# Fitting a minibinder to the Surface composition regulator

A phenylalanine, the first of three along a short helical stretch, offers its ring to the binder at this site on the Surface composition regulator from Enterobacterales.

Target sequence: MGEAELMALKNFDFLARSFARMRAQGHKVDVAAITGNMTDAQRAWFCERFQRYCEQAQCAREQEKKLAAQQNSKVQGSSELEEESA

Starting minibinder, 74 residues long: MSEEELREIVNFIRNWIEEIKAMPPEEKKRLAKALKNILEAILKFLREDPDVDEEIYEEFIELLRDVEEIIASA

In silico complex, binder last:
Amino acid sequence: MGEAELMALKNFDFLARSFARMRAQGHKVDVAAITGNMTDAQRAWFCERFQRYCEQAQCAREQEKKLAAQQNSKVQGSSELEEESA
Amino acid sequence: MSEEELREIVNFIRNWIEEIKAMPPEEKKRLAKALKNILEAILKFLREDPDVDEEIYEEFIELLRDVEEIIASA
């Protein structure tokens, strides 16, 4: 009983991550539909994990934007465009 | 979603279905219903994404059928 319950939590964690990636890509994710047949504990855990993965995906996207902007700023006085255009 | 990411999800759910089949009847039915909802949500995504390989779409359909059979028999 406890092992099957632990297995289900691990599996829901994987799916929460997968759905968070989908949401980060712009797809609608209907959490209520996904969690409709979960126990209250499983639903709460899934929603917490889903929210966390969504935040991580957004932070990663924002970090990539900052890094790209830093690279453009870094070469703004020198050669980024020269590398691109030749 | 890349084909690689979608294929990873298919393999994951296929393995999970086998685990569900081994569960006690009441838990088996509950988890199968939860997984059905998840598969329906994924299929809705795939219908909205024109770049999805038909073969992968059909694999998710097969998984949904497997889950529905578990629900009916549990």

All structures and binding outcomes here are computed, and none has been checked by experiment. Mutations always refer to the binder, and each variant is built on and compared with the current lead, initially the starting design.

## p.Arg30His and p.Ala34Ile

Problem: If p.Arg30His and p.Ala34Ile go into helix 2, is the complex more or less stable?

Solution: More stable, by prediction, and this variant becomes the current lead. Arg30 only grazes the target, whereas His30 hydrogen-bonds to target Gln42. Ile34 keeps alanine's contacts with target Phe12 and Asn37 and also reaches Met38. Either mutation, or both, could be responsible.

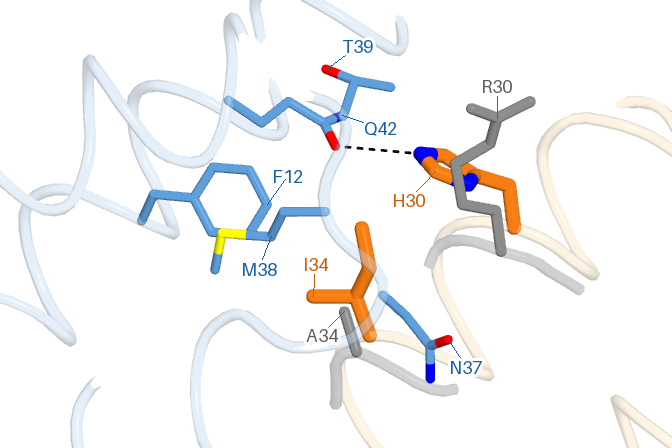
Mutations p.Arg30His and p.Ala34Ile near target Phe12, Asn37, Met38 and Gln42, with old side chains gray, new ones orange and target residues blue. Throughout, dashed lines are the polar contacts of just the one model drawn; the text goes by what most predictions agree on, which may be fewer bonds.

## p.Met1Pro

Problem: Does binding rise after p.Met1Pro, in the N-terminal loop?

Solution: No, predicted binding stays flat, so the current lead stands. Proline rests against target Met22, as methionine does, and adds a contact with His27 that brings no evident advantage.

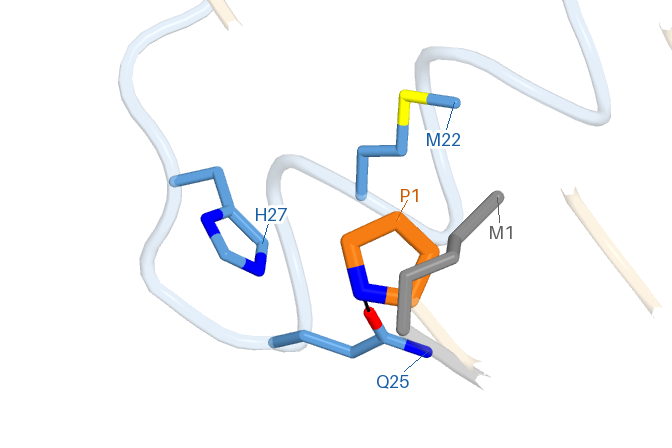
Mutation p.Met1Pro beside target Met22, Gln25 and His27.

## p.Trp16Asn and p.His30Asn

Problem: Suppose p.Trp16Asn enters helix 1 and p.His30Asn enters helix 2. Is that an upgrade for binding?

Solution: No, a predicted downgrade, and both are dropped. Asn16 hydrogen-bonds to target Asn11 but gives up tryptophan's packing against Phe12 and Leu15. Asn30 loses the bond to target Gln42. The new polar contact apparently cannot repay the combined losses.

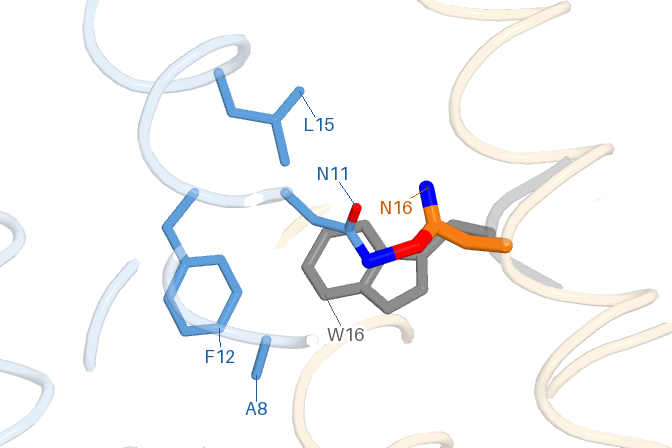
Mutation p.Trp16Asn beside target Ala8, Asn11, Phe12 and Leu15.

## p.Asn37Asp

Problem: Is p.Asn37Asp, in helix 2, a gain or a loss for binding?

Solution: A predicted gain, and it joins the current lead. The binder's asparagine only brushes the target, while aspartate hydrogen-bonds to the target's own Asn37, in a loop. Carboxylate is a strong acceptor, which may explain the advantage. Binder Lys33 loses a backbone hydrogen bond to that same residue, but packing is gained elsewhere, including binder Ala41 against target Phe19.

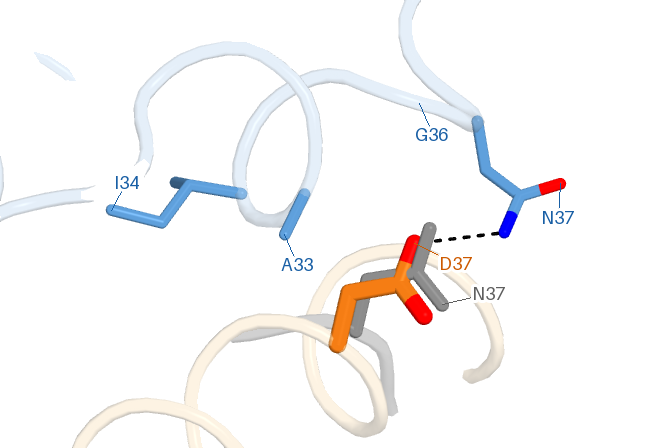
Mutation p.Asn37Asp beside target Ala33, Ile34, Gly36 and Asn37.

## p.Glu19Asn and p.Ile38Thr

Problem: Any binding benefit from p.Glu19Asn in helix 1 with p.Ile38Thr in helix 2?

Solution: No predicted benefit and no harm, and neither is kept. Asn19 lets go of target Met7, while Thr38, branched like isoleucine, still meets target Leu15 and Phe19. Binder Phe12 also loses touch with Leu15. Together, these changes seem tolerable.

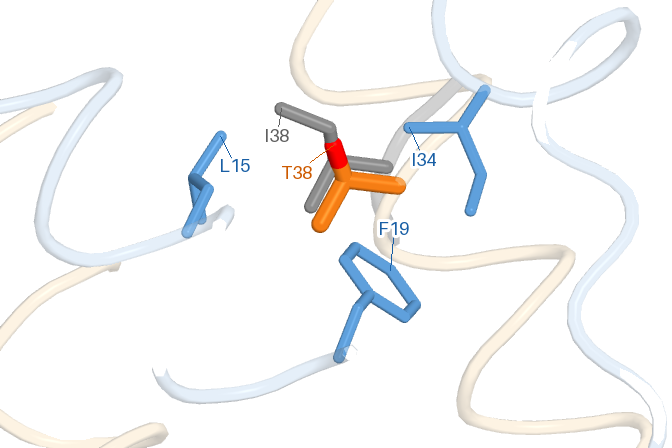
Mutation p.Ile38Thr beside target Leu15, Phe19 and Ile34.

## p.Phe12Arg

Problem: With p.Phe12Arg in helix 1, is the complex more or less stable?

Solution: More stable in the model, so Arg12 is carried forward. The binder's phenylalanine lies against target Asn11, Phe14 and Leu15. Arginine gives up Leu15, keeps Phe14 and hydrogen-bonds to Asn11. Its long stem and polar tip plausibly suit a patch that pairs a ring with an amide.

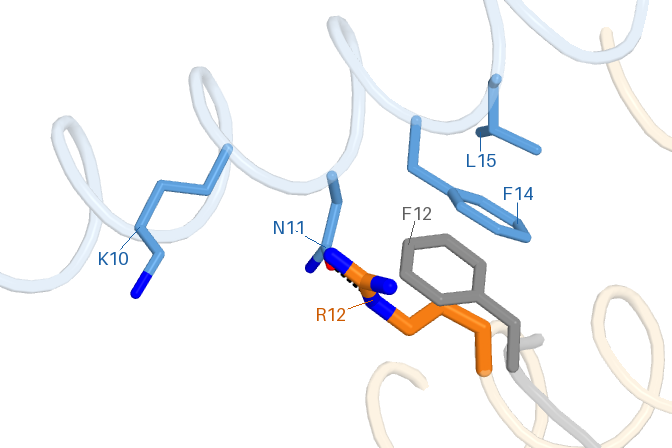
Mutation p.Phe12Arg beside target Asn11, Phe14 and Leu15.

## p.Ile9Ser

Problem: Does binding rise after p.Ile9Ser, in helix 1?

Solution: No, predicted binding falls sharply, and Ile9 stays. Serine touches target Phe14 but no longer reaches Ser18, and binder Arg12 loses its bond to target Asn11. Isoleucine's nonpolar bulk probably helps seat this part of the helix.

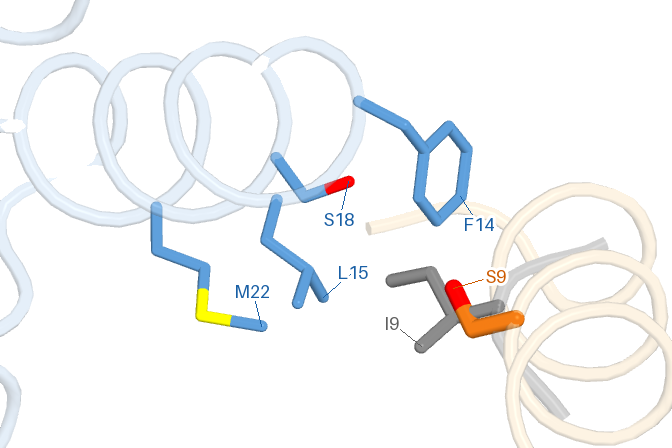
Mutation p.Ile9Ser beside target Phe14 and Ser18.

## p.Ile34Leu

Problem: Suppose helix 2 takes p.Ile34Leu. Is that an upgrade?

Solution: No, a large predicted downgrade, so it is discarded. Leucine keeps target Phe12 and Met38 but loses Asn37. Binder His30 also loses its bond to target Gln42, and binder Asp37 parts from target Ile34. Moving the branch one carbon outward may unsettle the surrounding fit, even at equal size.

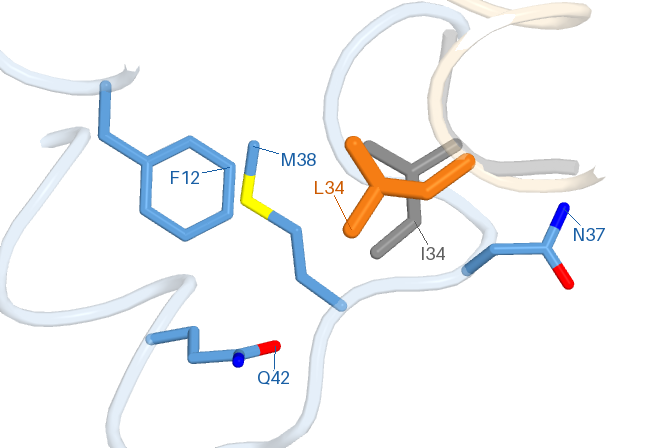
Mutation p.Ile34Leu beside target Phe12, Asn37, Met38 and Gln42.

## p.Trp16Tyr

Problem: Is p.Trp16Tyr, in helix 1, a gain or a loss for binding?

Solution: A large predicted loss, and Trp16 remains. Tryptophan spans target Met7, Ala8, Asn11 and Phe12, whereas tyrosine holds only Asn11. The bond from binder Arg12 to Asn11 disappears too. A single ring seems too small to cover this surface.

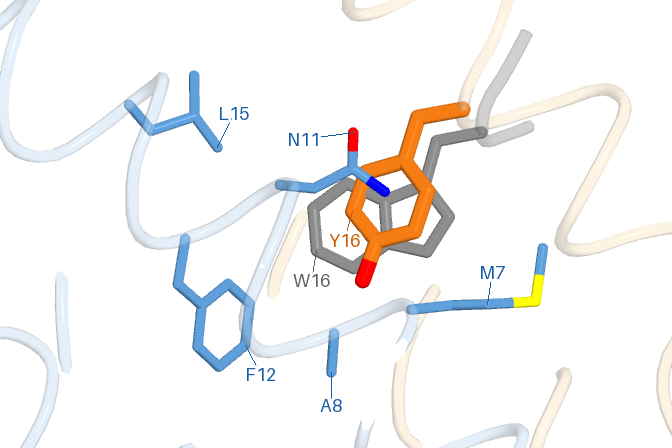
Mutation p.Trp16Tyr beside target Met7, Ala8, Asn11 and Phe12.

## p.Met1Pro and p.Phe45Ile

Problem: Any binding benefit from p.Met1Pro at the N-terminus with p.Phe45Ile in helix 2?

Solution: Yes, a predicted benefit, and both enter the current lead. Ile45 keeps phenylalanine's contacts with target Met22 and His27 and adds Phe19. Pro1 retains target Met22 and gains His27, giving up Arg21 and a backbone hydrogen bond to Gln25, which now bonds to binder Glu5. Proline alone is neutral in an earlier lead, which hints at Ile45 or the pairing, but no variant isolates Ile45.

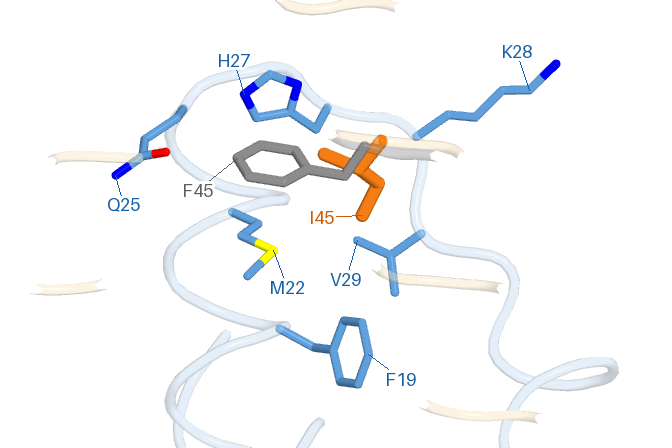
Mutation p.Phe45Ile beside target Phe19, Met22 and His27.

## p.Leu31Ile

Problem: If p.Leu31Ile goes into helix 2, is the complex more or less stable?

Solution: About equally stable, as modelled, so Leu31 stays. Leucine merely skims target Gln42, and isoleucine finds no lasting partner, suggesting a peripheral position. Binder Trp16 picks up target Met7 without apparent effect.

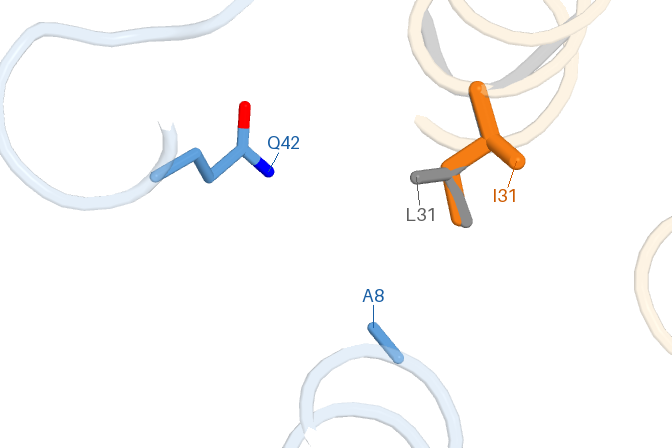
Mutation p.Leu31Ile beside target Ala8 and Gln42.

## p.Lys33Leu

Problem: Does binding rise after p.Lys33Leu, in helix 2?

Solution: No, computed binding stays flat, and the current lead is unchanged. Both side chains lean on target Asn37, so lysine's charge appears unnecessary for that contact.

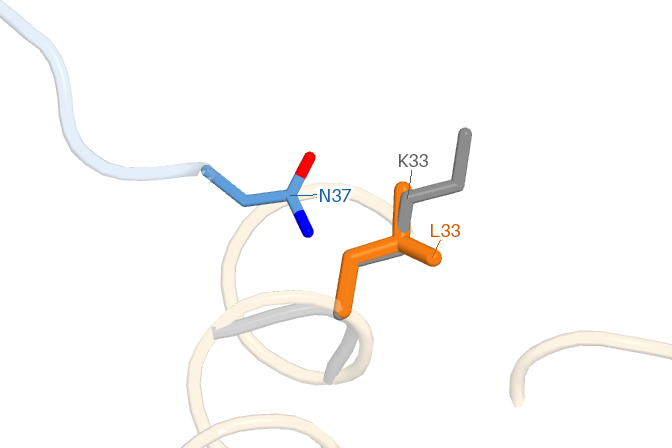
Mutation p.Lys33Leu beside target Asn37.

## p.Ile42Leu

Problem: Suppose p.Ile42Leu is swapped into helix 2. Is that an upgrade?

Solution: No, the prediction is more of a wash, and Ile42 stays. Leucine keeps target Phe19 and adds Met22, while binder Glu5 loses its bond to target Gln25. These changes may offset each other.

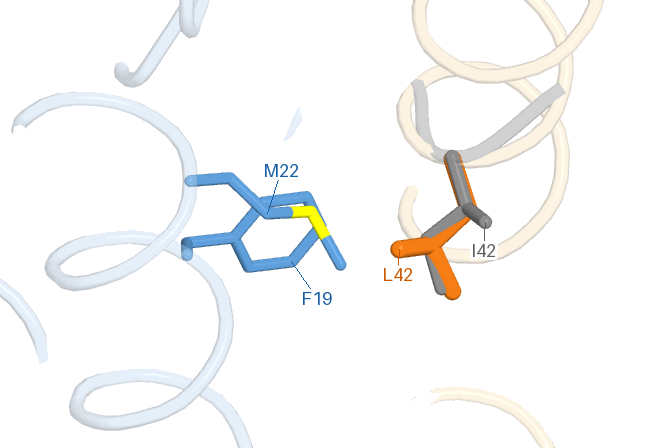
Mutation p.Ile42Leu beside target Phe19 and Met22.

## p.Lys33Asn

Problem: Is p.Lys33Asn, in helix 2, a gain or a loss for binding?

Solution: Neither one, by prediction, so Lys33 remains. Asparagine likewise rests on target Asn37, and binder Asp37 slips off target Ile34 at no clear cost. Position 33 seems to accept varied chemistry.

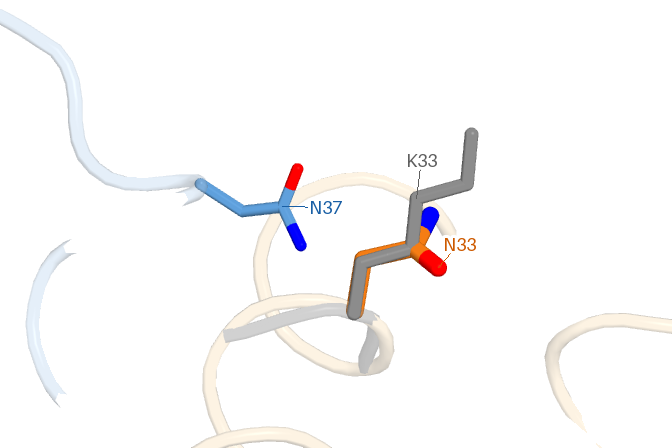
Mutation p.Lys33Asn beside target Asn37.

## p.Glu19Tyr and p.Ile45His

Problem: Any binding benefit from p.Glu19Tyr in helix 1 with p.Ile45His in helix 2?

Solution: None. The pair is a predicted liability and is dropped. Tyr19 keeps target Met7 and adds Ala4, but His45 loses target Phe19. Binder Pro1 and Asp49 leave target His27, and binder Glu5 loses its bond to target Gln25. Polar histidine may fit this largely nonpolar patch poorly, though its effect cannot be separated from tyrosine's.

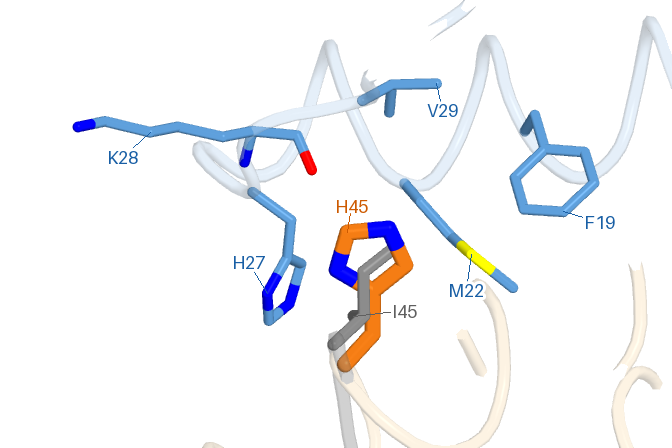
Mutation p.Ile45His beside target Phe19, Met22 and His27.

## p.Ile34Val

Problem: With p.Ile34Val in helix 2, is the complex more or less stable?

Solution: About equally stable in the model, so Ile34 stays. Valine preserves the contacts with target Phe12, Asn37 and Met38. It branches at the beta carbon, as isoleucine does and leucine does not, suggesting that shape matters more than length here.

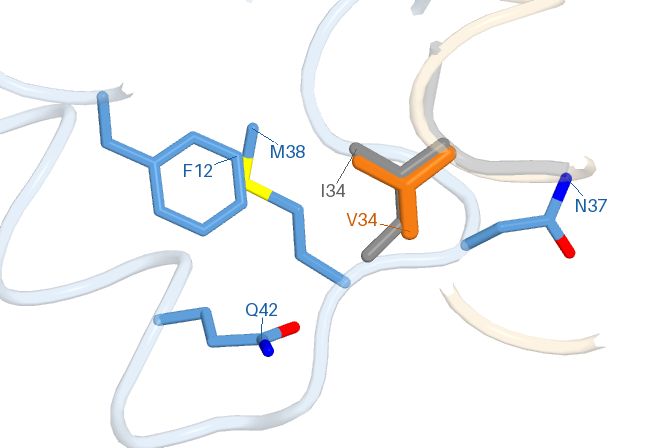
Mutation p.Ile34Val beside target Phe12, Asn37 and Met38.

## What this target wants

The best design overall carries p.Met1Pro, p.Phe12Arg, p.Arg30His, p.Ala34Ile, p.Asn37Asp and p.Phe45Ile. Its predicted binding is far better than the starting design's, and its interface is modelled with confidence.

Final sequence: PSEEELREIVNRIRNWIEEIKAMPPEEKKHLAKILKDILEAILKILREDPDVDEEIYEEFIELLRDVEEIIASA

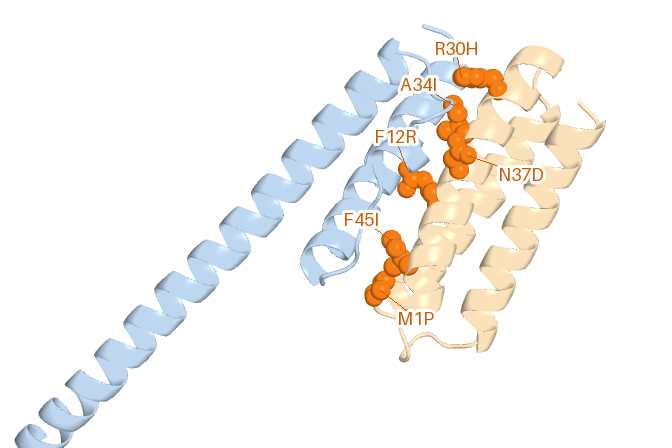
The whole final complex, with the target pale blue, the binder pale orange and side chains that differ from the start as orange spheres.

On binder helix 1, the predictions favor nonpolar isoleucine at position 9 against target Phe14 and Ser18, arginine at 12 bonding to target Asn11, and tryptophan's broad ring system at 16 over target Ala8, Asn11, Phe12 and Leu15.

On helix 2, they favor isoleucine or valine at 34 against target Phe12, Asn37 and Met38, and aspartate at 37 bonding to target Asn37. Histidine at 30, bonding to target Gln42, and isoleucine at 45, reaching target Phe19, also look favorable, though that evidence comes from paired mutations. Binder positions 31, 33 and 42 tolerate the replacements tried.

The predictions argue against serine at 9, a smaller side chain at 16, leucine at 34 and, less certainly, histidine at 45.